Mutating a minibinder against profilin

The target was profilin from Neoptera: MSWQDYVDKQLIASRCVTKAAIAGHDGNVWAKSEGFDVSKDEVAKIVAGFENESLLTSGGVTIAGTRYIYLSGTDRIIRAKLGKVGVHCMKTGQDRAVVLRIR

The starting binder was a 66-residue miniprotein: EEESLEDYELAIKLYQTISDLYEKLTREFRRNKGYSSNFILIFRFDNPEVFDILFGFLEAFFEEEE

Every structure and binding outcome here is a computed prediction, with no laboratory measurement behind it.

The first candidate changed N to R at position 38, in a binder loop. Think of it as neutral for predicted binding. Neither version could be placed reliably on the target, so there were no contacts to compare, and the starting design remained the current lead.

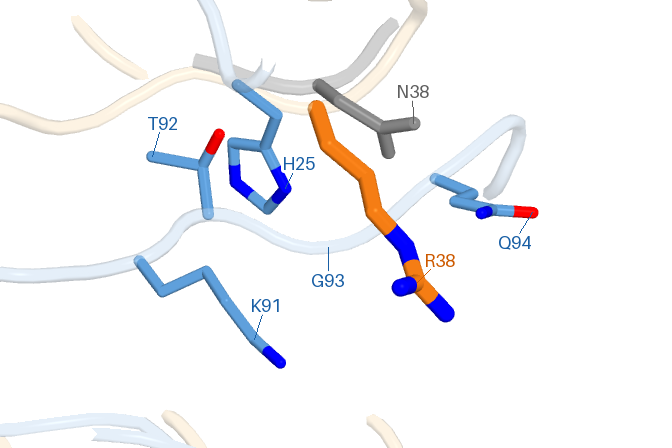
N to R at position 38 near target H25, K91 and T92, with the old side chain gray, the new one orange and target residues blue. Throughout, dashed lines are the polar contacts of just the one model drawn; only those that persist from model to model count as bonds in the text.

After E to I at position 28, in the first helix, and S to A at position 37, in the loop, the binder was predicted to bind as before. Both mutations removed polar groups, but its position on the target stayed uncertain, and they were dropped.

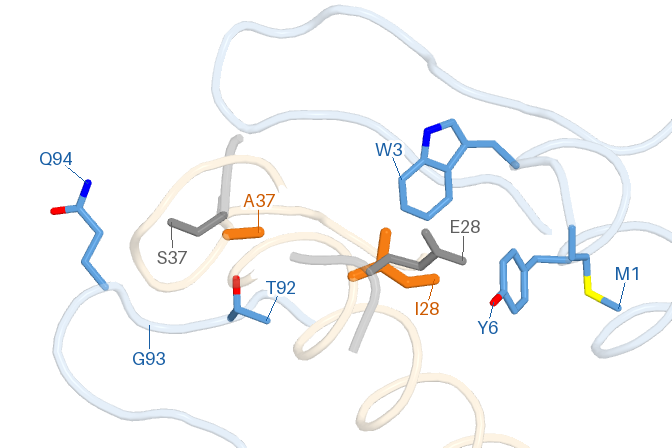
S to A at position 37 and E to I at position 28, with target W3, Y6 and T92.

Combining E to I at position 28, F to V at position 43 in the strand and D to E at position 46 in the following loop yielded a binder expected to grip about as firmly as the current lead. Again, no dependable binding mode emerged, and nothing was kept.

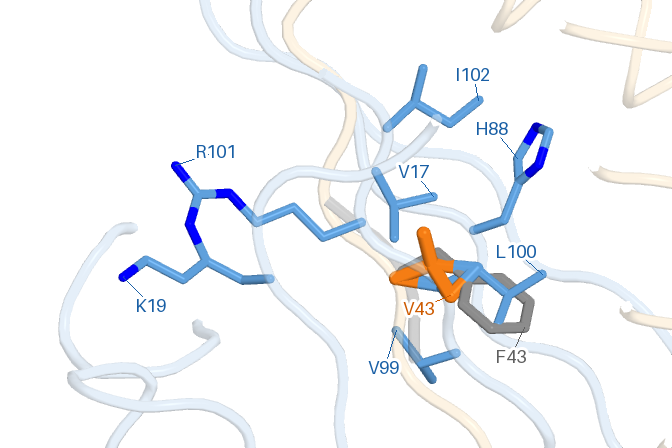
F to V at position 43, with target V17, K19 and H88.

Where E to I at position 28 was paired with F to L at position 45, predicted affinity climbed. The binder now had a defined placement. Its I28 lay against the target's W3 and Y6, aromatic rings that suit a hydrocarbon side chain. Its L45, in the strand, touched target C16 and formed a backbone hydrogen bond with target G86. I28 had appeared before without a gain, so L45 or the pairing may have mattered. This became the current lead.

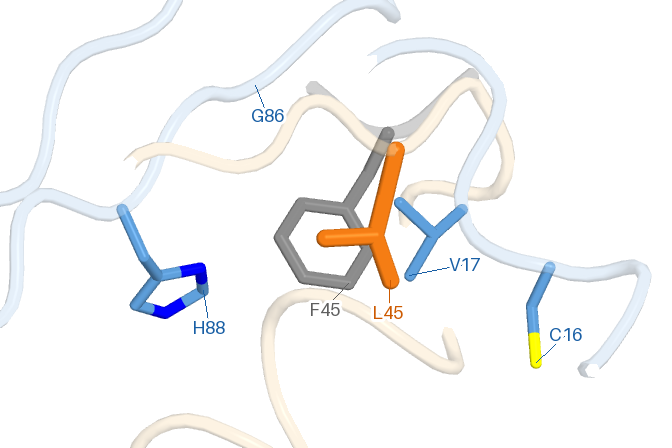
F to L at position 45, with target C16, V17 and G86.

The next candidate changed L to M at position 10, L to S at position 25 and I to K at position 28, all in the first helix. Think of these as leaving predicted binding level. Binder M10 met target C16 more fully, but S25 lost target Y6, and K28 gave up target W3 and Y6. Binder F39 gained contact with target W3 and I22, perhaps compensating. The current lead stayed.

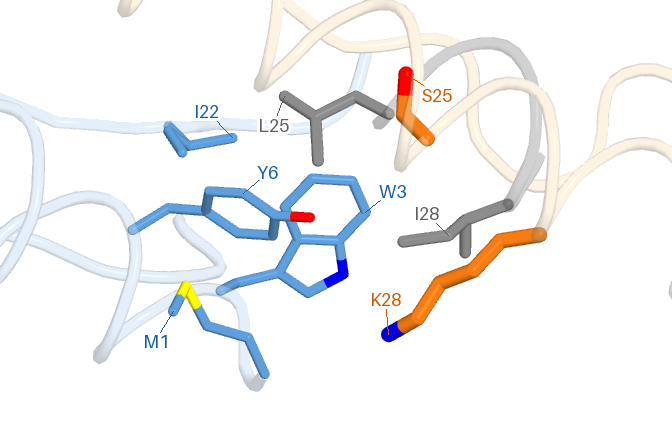
L to S at position 25 and I to K at position 28, with target M1, W3 and Y6.

After Y to Q at position 22 and R to K at position 44, the binder was expected to bind far more loosely, and its placement became uncertain. Binder Y22 had rested on target M90 and T92. Binder R44 had hydrogen-bonded to target T18 and K19 and lain along V85 and V87. Lysine keeps the charge but lacks arginine's broad hydrogen-bonding head; either that or the lost ring could have been responsible.

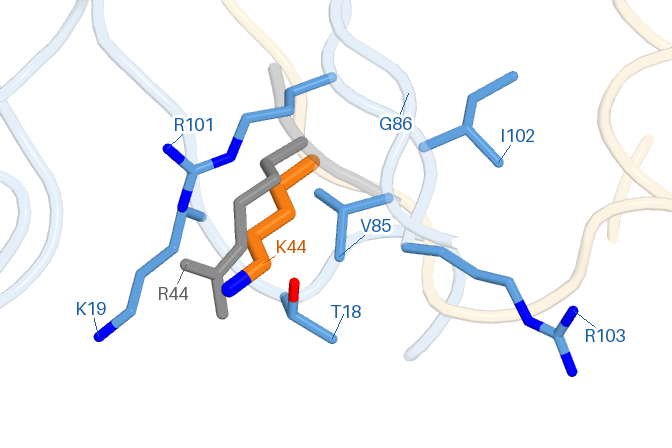
R to K at position 44, with target T18, K19 and V85.

L to R at position 25, D to E at position 46 and L to R at position 54 yielded a binder predicted to grip less firmly, with no clear binding mode. Binder L25 had met target W3 and Y6, D46 had touched target T18, and L54 had grazed target H88. Serine had been tolerated at position 25, so added bulk or charge seemed likelier trouble than losing leucine there.

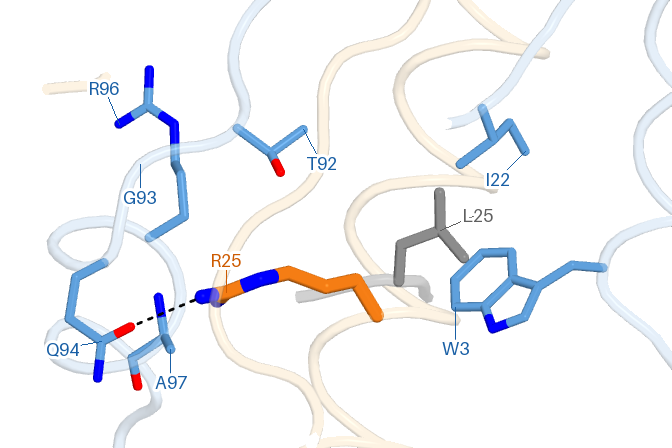
L to R at position 25, with target W3, I22 and T92.

Where F to V at position 51 and F to W at position 55 were made in the second helix, predicted affinity slipped and the placement was lost. Binder F51 had covered a patch including target R79, V87 and H88, while F55 had met target I77 and R79. The larger tryptophan may have crowded that surface, though it was not tested alone.

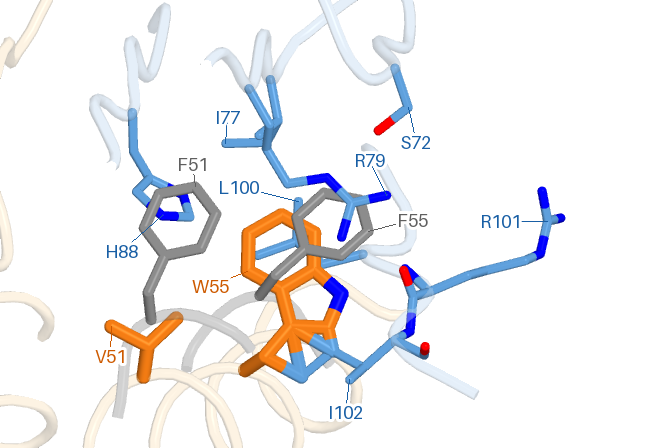
F to W at position 55 and F to V at position 51, with target I77, R79 and H88.

Next came I to V at position 40, F to V at position 43 and F to H at position 55. Think of the set as an upgrade to predicted binding. Binder V40 kept its backbone bond to target A23. Binder V43 kept its own to target H88 and newly reached target L11 and M90, while H55 sat against target R79 and H88. Valine favors strands, and the smaller side chains may have eased the fit. All were carried into the current lead.

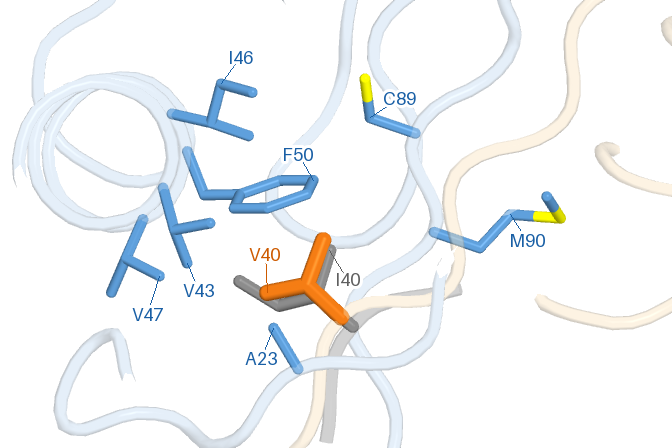
I to V at position 40, with target A23, V47 and F50.

After I to A at position 18 alone, the binder was predicted to bind tighter. Binder I18 had touched target M90, whereas alanine made no lasting contact. Elsewhere on the first helix, L14 let go, while T17, L21 and K24 picked up target C16, V17 and S14, respectively. Removing bulk apparently let the helix settle differently. This became the current lead.

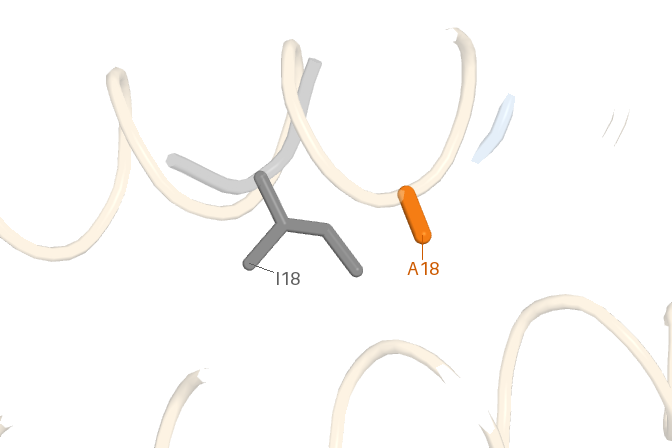
I to A at position 18, with the old binder overlaid on the new pose and no target residue close enough to draw.

F to H at position 51 with H to D at position 55 yielded a binder expected to grip far less firmly, and it could not be placed reliably. Binder F51 had covered target V87 and H88, and H55 had hydrogen-bonded to target R79. Aspartate might seem a natural partner for that arginine, but complementary charge did not rescue this pair.

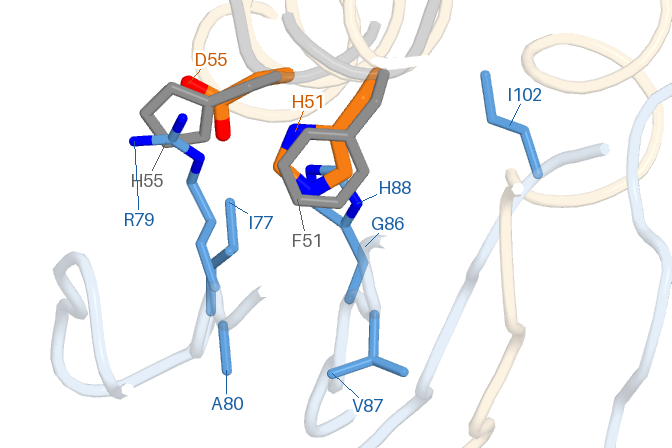
F to H at position 51 and H to D at position 55, with target R79, V87 and H88.

Where N to Q at position 32 and V to A at position 40 were made, predicted affinity fell steeply. Binder N32 had touched target W3 and hydrogen-bonded to Y6; the longer glutamine met target T92 instead. Binder A40 kept the backbone bond to target A23 but lost valine's contacts with target F50 and K91, possibly leaving a hydrophobic gap.

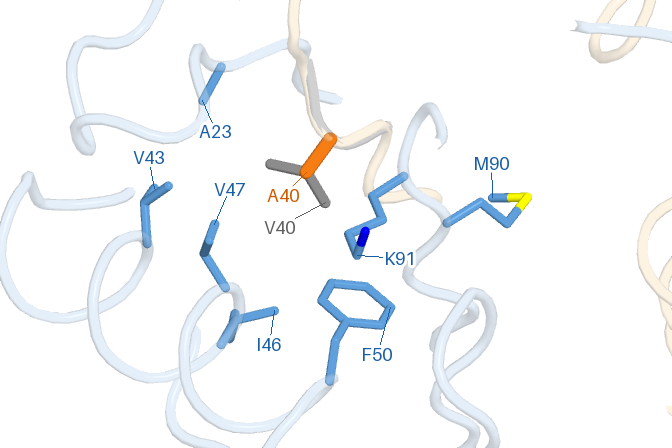
V to A at position 40, with target A23, F50 and K91.

Another candidate changed N to Q at position 38 and L to T at position 45. Think of this as a large downgrade to predicted binding. Binder Q38 added a hydrogen bond to target H25, and T45 added bonds to target I102, while binder F29 lost target K91 and D46 lost its bond to target T18. The contacts did not clearly explain so large a drop.

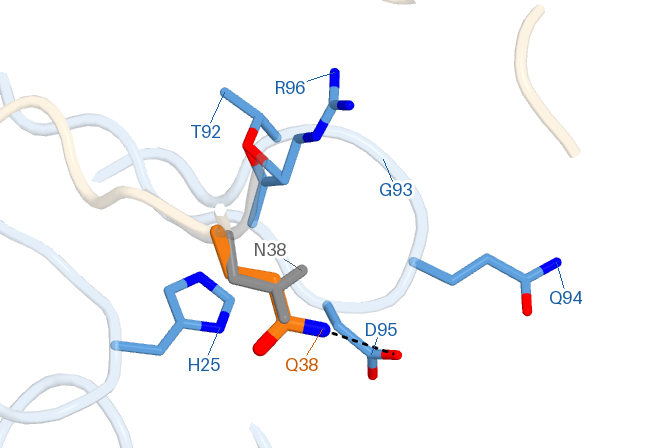
N to Q at position 38, with target H25 and T92.

After R to Y at position 31 and F to Q at position 39, the binder was predicted to bind far more loosely. Binder R31 had only brushed target Y6, and tyrosine found no stable partner. Binder F39 had nestled among target W3, I22, W30 and T92. Glutamine kept the backbone bonds but lost target I22, and its polar amide probably suited this largely hydrophobic pocket poorly.

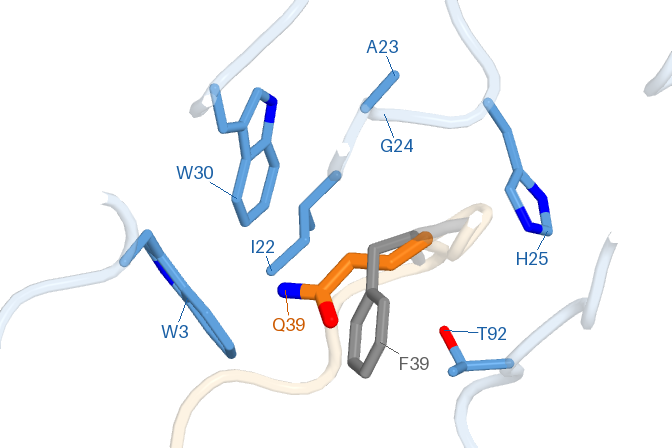
F to Q at position 39, with target W3, I22 and W30.

V to T at position 40, I to V at position 42 and R to Y at position 44 yielded a binder predicted to grip far less firmly, without a trustworthy placement. Threonine introduced a hydroxyl where valine had met target F50. Valine shortened the side chain that had touched target F36, I63 and C89, and tyrosine replaced the arginine bonded to target T18. Any of these could have unsettled the strand.

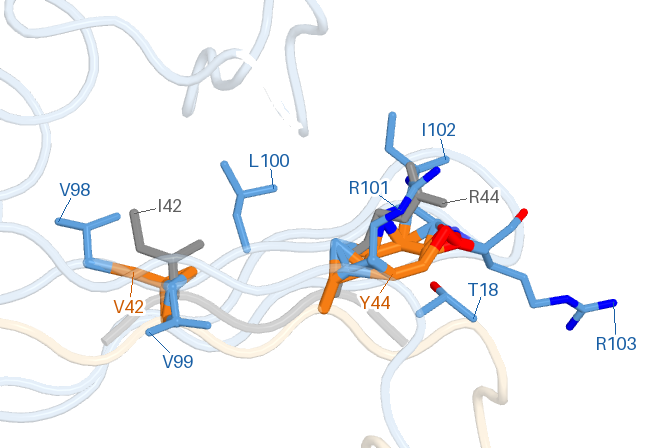
R to Y at position 44 and I to V at position 42, with target T18, V99 and R101.

Where F to M at position 39 was the only mutation, predicted affinity slipped. Methionine touched the same target residues, including W3, I22 and W30, although binder N32 lost target W3 and Y6. Together with the glutamine result, this suggested that the pocket preferred a rigid aromatic ring to a flexible chain, even a hydrophobic one.

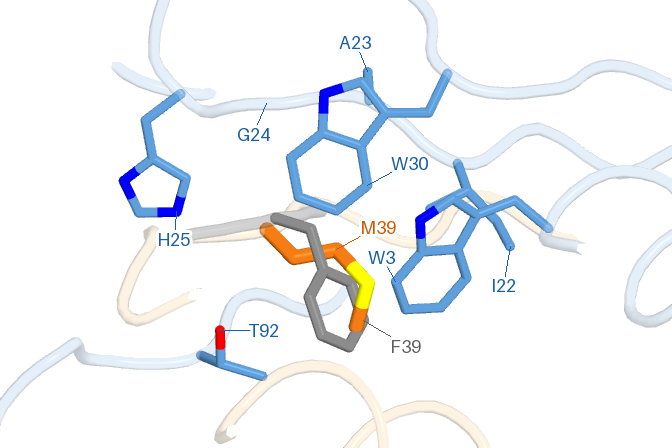
F to M at position 39, with target W3, I22 and W30.

The next candidate changed S to Y at position 37 and L to S at position 41. Think of the pair as a major setback for predicted binding. The binder no longer had a reliable placement. Its S37 had scarcely met target T92, but L41 had lain against target I22 and M90, nonpolar side chains that a small, polar serine would probably cover poorly.

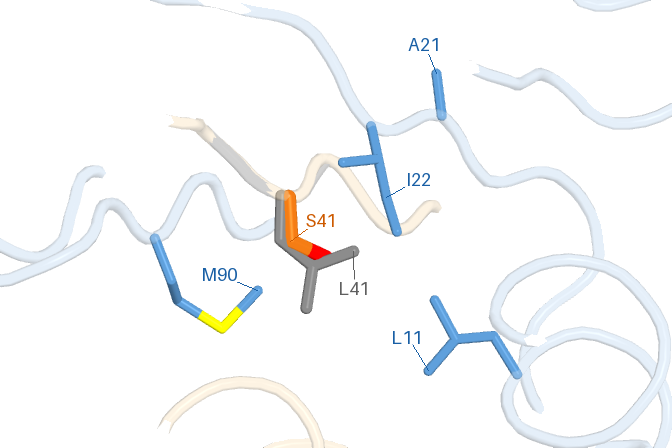
L to S at position 41, with target I22 and M90.

After E to S at position 1, F to S at position 51 and E to P at position 65, the binder was expected to bind tighter. Binder S1, like the glutamate, made no persistent contact. Binder S51 traded phenylalanine's broad coverage for a hydrogen bond to target H88, and P65 met target V98. The ring at position 51 was evidently dispensable here, so the earlier losses with valine and histidine may have reflected those particular side chains or their partner mutations. All three mutations were kept.

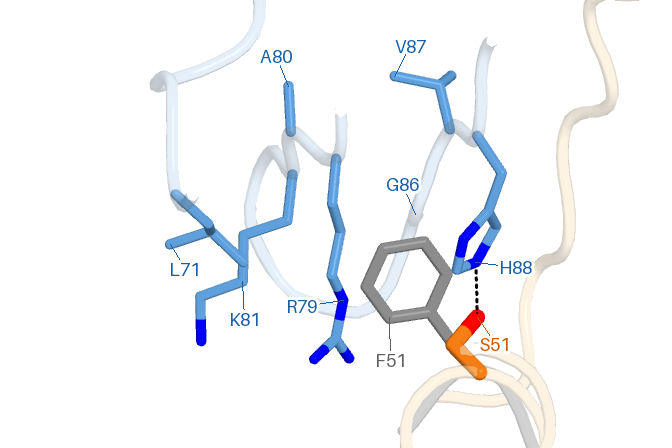
F to S at position 51, with target R79, V87 and H88.

That candidate was the best overall, with a confidently modelled interface and far stronger predicted binding than the start: SEESLEDYELAIKLYQTASDLYEKLTRIFRRNKGYSSNFVLIVRLDNPEVSDILHGFLEAFFEEPE

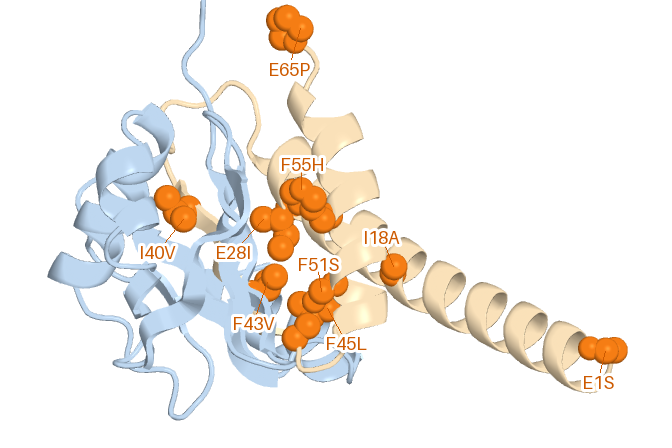
The final complex, with the target pale blue, the binder pale orange and side chains that differ from the start as orange spheres.

The predictions favor a binder whose strand, at positions 39 to 45, pairs through its backbone with target strands on both sides, around A21 and A23 and around H88 and M90. They favor an aromatic F39 among target W3, I22 and W30, and medium-sized hydrophobic side chains along the strand: V40 by target F50, L41 by I22 and M90, I42 by F36 and I63, V43 by V17 and M90, and L45 by C16. Binder R44 supplies hydrogen bonds to target T18.

The helices flank this core. On the first, the predictions favor a small A18, with nonpolar I28 against target Y6 and L11. On the second, the best design placed polar S51 at target H88, and D52 and H55 at target R79, with D52 forming a salt bridge. The predictions argue against flexible replacements for F39, tiny or polar side chains at positions 40 and 41, and replacing R44, although most of that evidence came from combined mutations. Added hydrogen bonds alone were no guarantee of better predicted binding.